# Recognizing a strand edge and a helix on ribonuclease H

An exposed β-strand beside a helix poses two chemical problems at once. The strand offers backbone groups that need precisely aligned hydrogen-bond partners, while the nearby aromatic and aliphatic side chains need a nonpolar cover of matching shape. Here the site belongs to ribonuclease H from Trifolium, and the partner is a 94-residue minibinder.

Target sequence: MLSQQLVAWSCPPNGYVCLNVDGSLLGSPQSTGFGGLIRNSFGSFLGGFYGVASQASILYGEIMAMLHGLELCWDKGFKHVICLSDSLQTVTLVKNGVSPHHKFANEVISIRQLLDRDWNVVINHTLREGNACADMLAKIWELTLSLPL

Starting binder: QKFDNMEEAKIENKFSREQLPELVKEFGADSAKISRKKKSENFTLLLDLEKKGNTIVIKARDDETGKLVGILRIIRDGDDYIARHEFYDNSDDQ

Predicted structure:
Amino acid sequence: MLSQQLVAWSCPPNGYVCLNVDGSLLGSPQSTGFGGLIRNSFGSFLGGFYGVASQASILYGEIMAMLHGLELCWDKGFKHVICLSDSLQTVTLVKNGVSPHHKFANEVISIRQLLDRDWNVVINHTLREGNACADMLAKIWELTLSLPL
Amino acid sequence: QKFDNMEEAKIENKFSREQLPELVKEFGADSAKISRKKKSENFTLLLDLEKKGNTIVIKARDDETGKLVGILRIIRDGDDYIARHEFYDNSDDQ
């Protein structure tokens, strides 16, 4: 029977942009990379980023991806954002807040301050299979080449 | 077109469609490696994508300075794809 978990990216509702974020370790030398991309309701690329973090931690990378992704959305003037992360821990920390003694308290506070601005942001957990930034960046190739040459 | 401050040679290889996600990931990692020559602890590269005919151009720019760090060109060649990438060393900037 139909028991498939939803693993594919789907277009956001009209009027929204979708921000997908991902944190990962980079190759040599060892470092934490993070990245994300913004697409409109038609799947068109609106912006992207790739970052290098000072700490070798996947959780830190996921938090930094969300912070920088939301900053990019704000700087581009998007007022309705759906932010998707495959890090349930990051989503939980941002929604609940953290103790000031948490290792990444400053970064989580920065995200929450962004969320308090005059815009509409929904932060949700999504499955890893549908959120890999490298995979999503490559799929932009497919969308861009859909038109005849 | 001439690129200032180029540090690494271009590499051209043929790729299948299925290899493109890893190619983009490697471009990100290589751009970050070049950028780590700066003294900054954290940094962000902004990515832009442009279509120029049968070529997709992905440009990575330093978020703070706006300077170009790398270009990845993916060129459709029949049923295959050819990739070229270039990296720029902006270490003469503070």

All structures are computed, and each outcome is inferred from how favorably a predicted interface is rated, with nothing measured.

At the start, Phe43, Leu45 and Leu47 of the binder's second strand pair through their backbones with the target's Val52, Tyr50 and Gly48. The binder's first helix lies against a target helix bearing Leu137, Ala138 and Trp141. Each step mutates the working design, the best so far, and is judged against it.

## 1. T44V

With T44V, predicted binding is stronger. Thr44, in the binder's pairing strand, touches the target's Phe49; valine instead meets Phe34 and His68. Exchanging a hydroxyl for a methyl preserves the β-branched shape that suits a strand and probably makes a better neighbor for these rings. Val44 enters the working design.

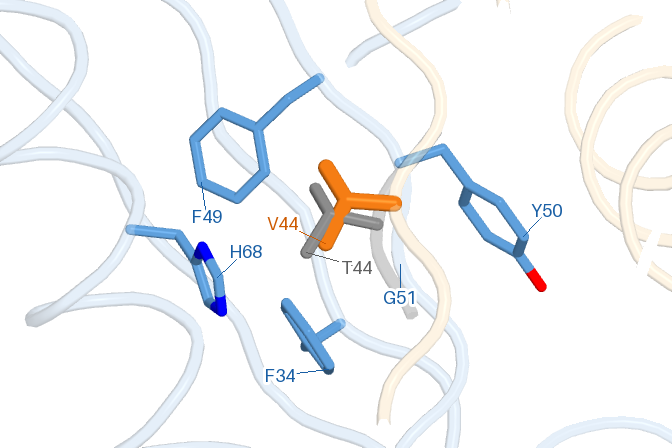
T44V, with the old side chain gray, the new one orange, and target residues including Phe34, Phe49 and His68 blue. These views use one predicted model apiece and draw its polar contacts as dashes; some don't hold up in repeat predictions, and the text doesn't count them.

## 2. V24T/E41P/L49I

V24T/E41P/L49I makes the modelled interface deteriorate sharply, and the binder can no longer be placed reliably. Threonine puts a hydroxyl where helical Val24 touches the target's Leu137, proline constrains a loop at the rim, and isoleucine moves the branch point of Leu49, which rests on the target's Phe45 and Thr144. Any of these could be responsible, and none is kept.

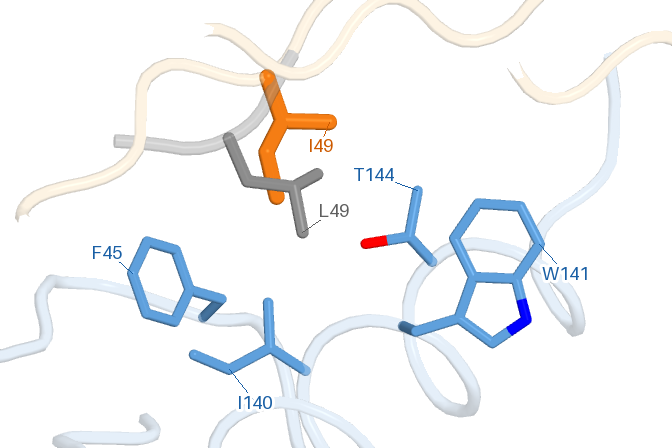
L49I laid onto the earlier design's pose, near target Phe45, Ile140, Trp141 and Thr144.

## 3. P21Y/L45Y

For P21Y/L45Y, predicted affinity decreases greatly, with no dependable binding mode. The binder's Pro21 sits against the target's small Ala138, and Leu45 pairs by its backbone with Tyr50. Large aromatic rings may crowd either closely apposed spot. The pair is discarded.

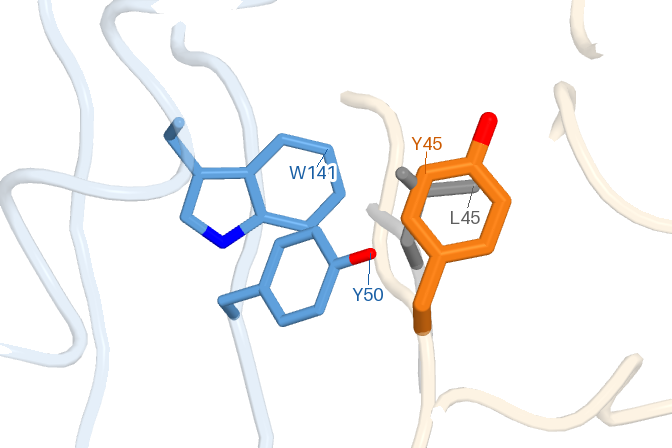
L45Y beside target Tyr50 and Trp141.

## 4. V24I/R36M/L49Y

V24I/R36M/L49Y is predicted to be severely damaging and is dropped. The model finds no convincing placement. Two side chains grow, at binder position 24 against the target's Leu137 and at 49 against Phe45 and Thr144, while the loop residue touching target Val52 loses its charge. Crowding is plausible, although the mutations cannot be separated.

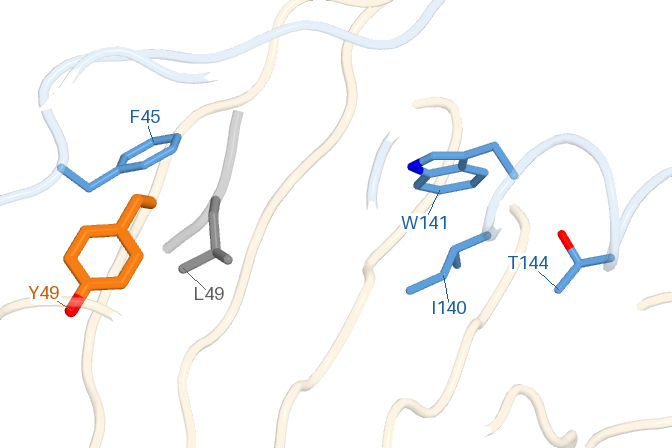
L49Y among target Phe45, Ile140, Trp141 and Thr144.

## 5. N42D/D63K/V69A

The modelled interface improves with N42D/D63K/V69A. In the loop before the pairing strand, Asp42 retains asparagine's hydrogen bonds to the target's Ser54 and Tyr60 and adds close contact with Ala53 and Tyr60. In another loop, Asp63 has no stable partner, whereas Lys63 forms a salt bridge with target Glu71 and a hydrogen bond to His68. Binder position 69 stays off the interface, and Ile56 loses touch with target Thr144.

Charge complementarity is an attractive explanation, but the credit belongs to the set. All three mutations carry forward.

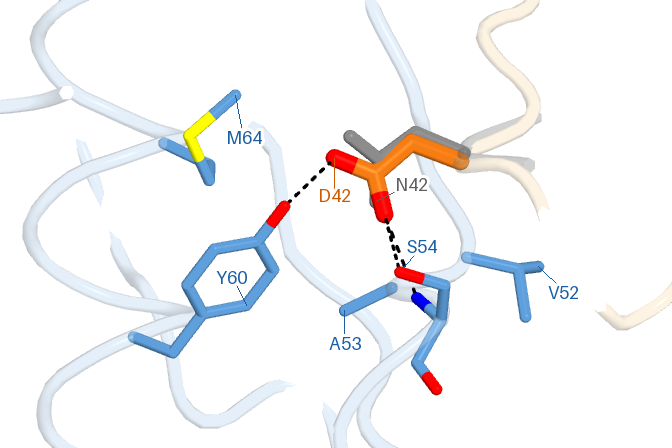
N42D with target Val52, Ala53, Ser54, Tyr60 and Met64.

## 6. A29G/R36L/F43M

After A29G/R36L/F43M, predicted binding is much weaker. Glycine removes the methyl with which the binder's helix touches target Tyr50, and may also loosen that helix. Leu36 still reaches target Val52 and adds Ser31, while Met43 preserves the backbone pairing. Nevertheless the binder shifts, with Leu49 leaving the target's Thr144 and Ile56 leaving Leu145. The working design stands.

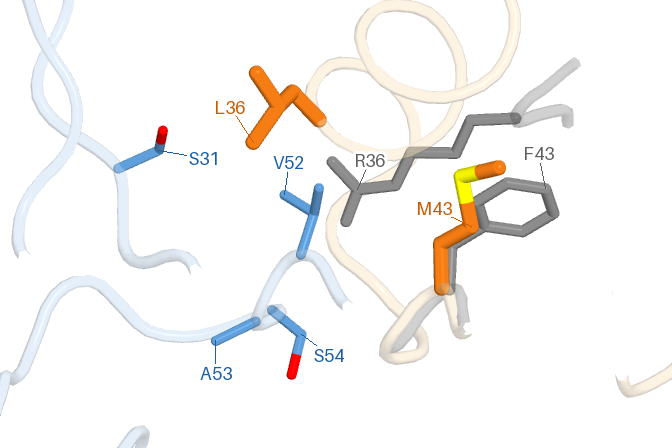
F43M and R36L near target Ser31, Val52, Ala53 and Ser54.

## 7. G28W/L45D

G28W/L45D brings a steep decrease in predicted affinity and leaves the binder's position uncertain. Helical Gly28 only grazes the target's Tyr50, and tryptophan may exceed the room there. Aspartate, a poor strand former, introduces a charge at the binder residue that pairs with the same tyrosine. Either could disrupt the fit, and neither is retained.

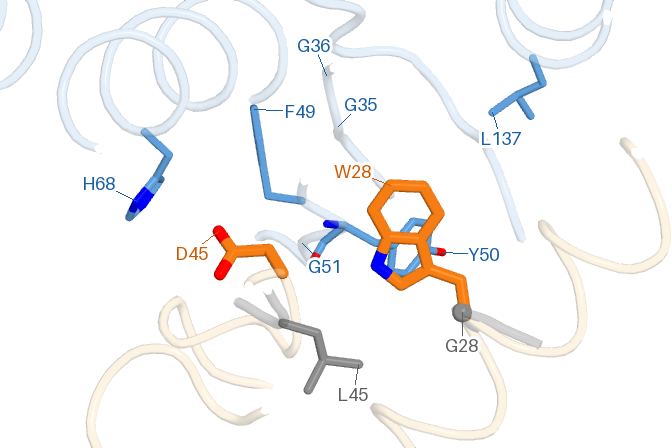
G28W and L45D laid onto the earlier design's pose, with target residues including Phe49, Tyr50 and Leu137.

## 8. L20E/I74E/Y81H

Predicted binding weakens with L20E/I74E/Y81H. The binder's Leu20, in the helix, and Ile74, in the sheet, both cover target Trp141, while Tyr81 touches Leu145. None of the replacements maintains contact, consistent with the cost of burying polar groups against a greasy surface. The binder shifts so that its Arg36 reaches Trp141 and Thr144 and its Met6 meets target Met136, but Pro21, Leu49 and Ile56 lose contacts. The set is rejected.

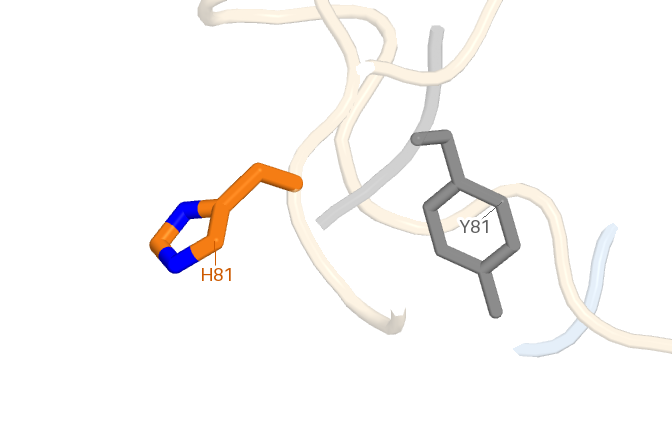
Y81H, with the old binder laid onto the new pose and no target residue near enough to draw.

## 9. K25I/L47V

Under K25I/L47V, the modelled interface deteriorates badly, and no trustworthy complex emerges. The binder's Lys25 lies against target Leu137, while Leu47 both pairs with Gly48 and covers Gly48 and Phe49. Shorter, β-branched side chains may fail to reproduce that reach, even though both are hydrophobic. The original residues stay.

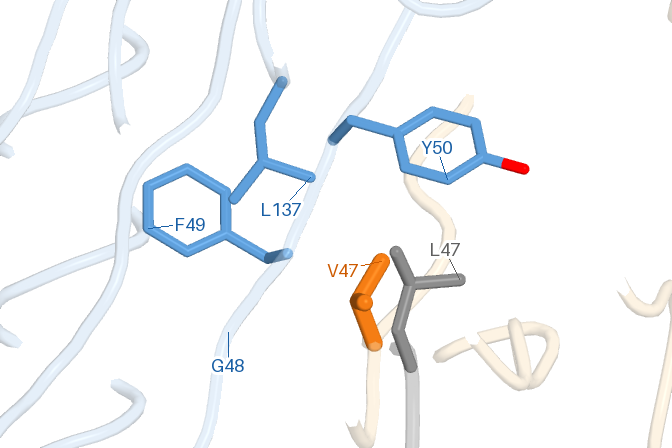
L47V beside target Gly48, Phe49, Tyr50 and Leu137.

## 10. L20F/D42M/K52L

L20F/D42M/K52L is predicted to be highly damaging. Methionine at binder position 42 touches target Ala53 and Met64 but cannot make aspartate's hydrogen bonds to Ser54 and Tyr60. Phe20 fails to keep leucine's contact with target Trp141, and binder position 52 remains uninvolved. The pose moves: Phe43 settles on target Val52 as Pro21, Leu49 and Ile56 lose partners. Added hydrophobicity apparently does not repay these losses, and the mutations are abandoned.

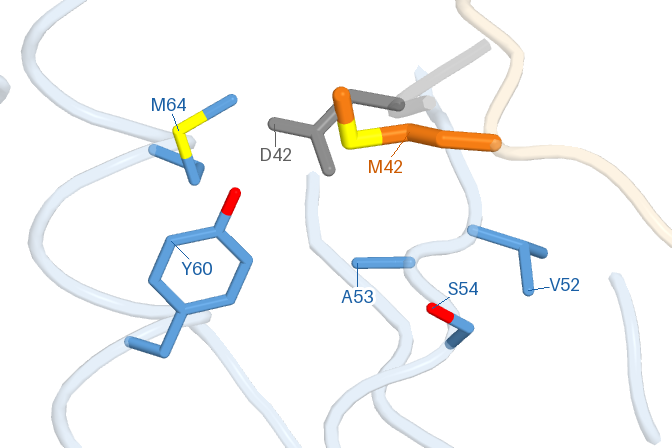
D42M among target Val52, Ala53, Ser54, Tyr60 and Met64.

## 11. L20T/E41R/I58V

Predicted affinity falls markedly for L20T/E41R/I58V, and the binder docks differently. Thr20 gives up the contact with target Trp141, and Val58 loses isoleucine's glancing approach to that ring from the sheet. The charge-reversed loop residue 41 only brushes target Val52. Reduced cover for the tryptophan is a possible cause. Nothing carries forward.

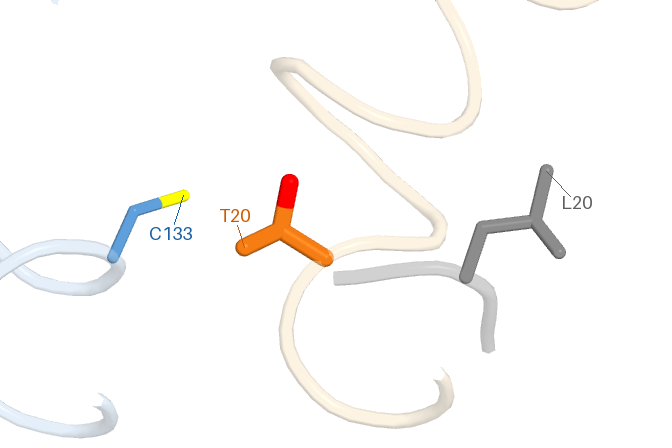
L20T, with the old binder laid onto the new pose, near target Cys133.

## 12. I74L

I74L is predicted to be tolerated, with essentially no change. Leucine in the binder's fourth strand covers target Trp141 as isoleucine does, although Asp42 slips away from target Ala53. Nonpolar bulk seems to matter more here than branching. With no gain, Ile74 remains.

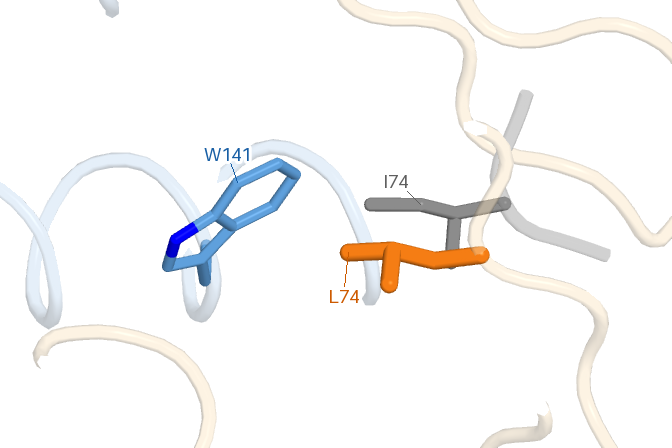
I74L against target Trp141.

## 13. A9E

A9E leaves predicted binding about the same. Neither alanine nor glutamate in this binder loop makes lasting contact with the target, so the new charge presumably faces water. It is not adopted.

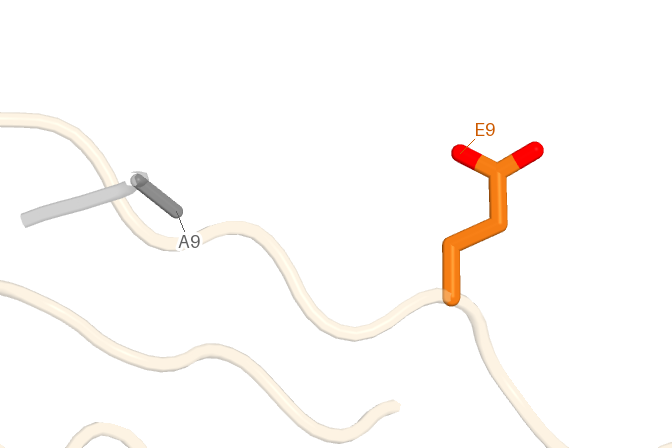
A9E, with the old binder laid onto the new pose and no target residue within drawing range.

## 14. G28V/A29L

With G28V/A29L, predicted affinity increases greatly. Previously, Gly28 skims the target's Tyr50 and Ala29 touches it. Now both Val28 and Leu29 contact Tyr50 and Leu137, bridging the target's strand and helix. Binder Val24 also gains target Ile140, and Lys63 nestles against His68, while Ile56 and Tyr81 release Leu145.

The larger aliphatic groups probably fill an underpacked space, and replacing glycine may steady the binder's helix. Both join the working design.

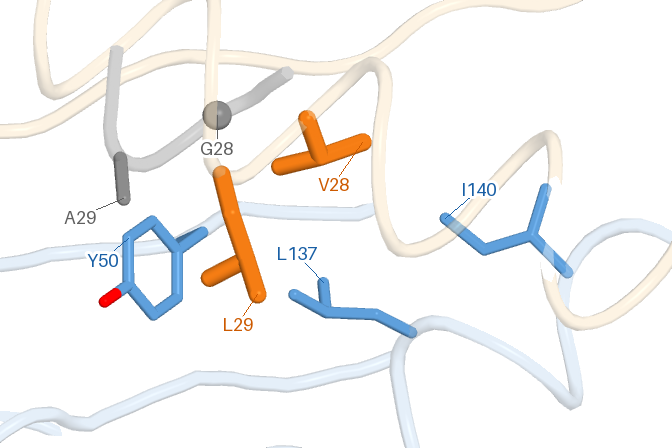
G28V and A29L with target Tyr50, Leu137 and Ile140.

## 15. V28G

The reversion V28G makes predicted binding far weaker. Glycine again scarcely reaches target Tyr50, and its neighbors suffer too: binder Lys25 and Leu29 lose Leu137, and Val24 loses Ile140. Renewed contacts from binder Leu47 to Tyr50 and Ile56 to Leu145 do not compensate. This single change isolates Val28 as important in this setting, apparently because it seats the surrounding helix. Valine is kept.

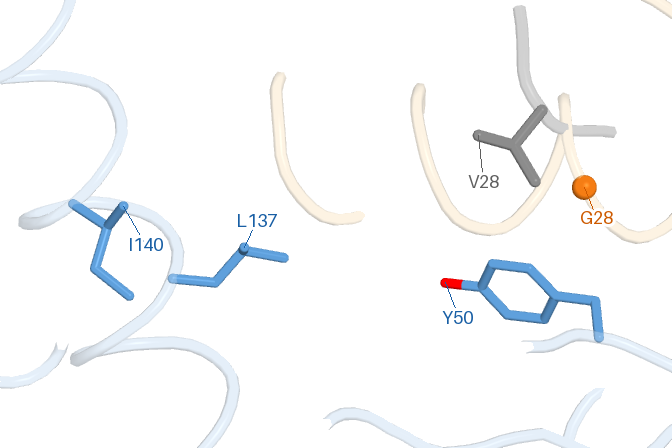
V28G beside target Tyr50, Leu137 and Ile140.

## What the target asks of a binder

The best design comes from step 14 and carries G28V/A29L/N42D/T44V/D63K/V69A. Its interface is modelled with confidence, and its predicted binding is far stronger than at the start.

Final binder: QKFDNMEEAKIENKFSREQLPELVKEFVLDSAKISRKKKSEDFVLLLDLEKKGNTIVIKARDKETGKLAGILRIIRDGDDYIARHEFYDNSDDQ

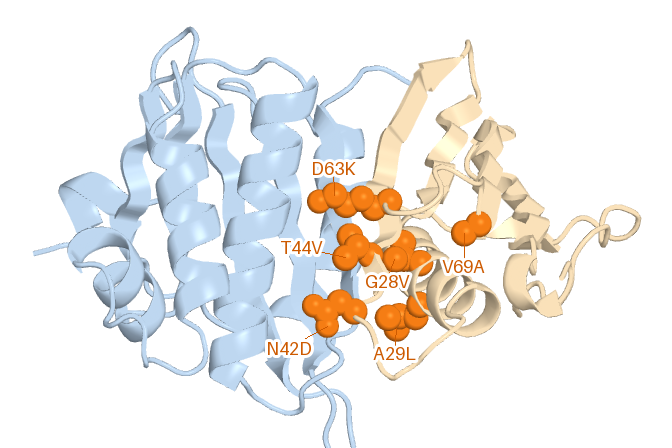
The final complex, with the target pale blue, the binder pale orange, and side chains that differ from the start as orange spheres.

The predictions favor a binder strand paired through positions 43, 45 and 47 with target Gly48 to Val52, with valine at 44 facing Phe34, Phe49 and His68. They favor medium-sized aliphatic residues between the target's Tyr50 and Leu137, most clearly Val28, accompanied by Leu29. Target Trp141 is best served by a nonpolar cover, supplied by binder Leu20, Pro21, Val24, Ile56 and either isoleucine or leucine at 74.

At the rim, the favored design uses polar partners. Binder Asp42 hydrogen-bonds to Ser54 and Tyr60, and Lys63 engages His68 and Glu71. The final model also shows binder Asp48 pairing with target Lys76, and binder Lys51 and Arg76 hydrogen-bonding to the target's terminal backbone, though these residues are never varied.

The predictions argue against glycine at binder position 28. More tentatively, since the evidence comes from combined mutations, they discourage replacing the leucines at 20, 45, 47 and 49, putting large aromatics at 21 or 28, bringing acidic groups against Trp141, and trading the hydrogen bonds at 42 for hydrophobic contact.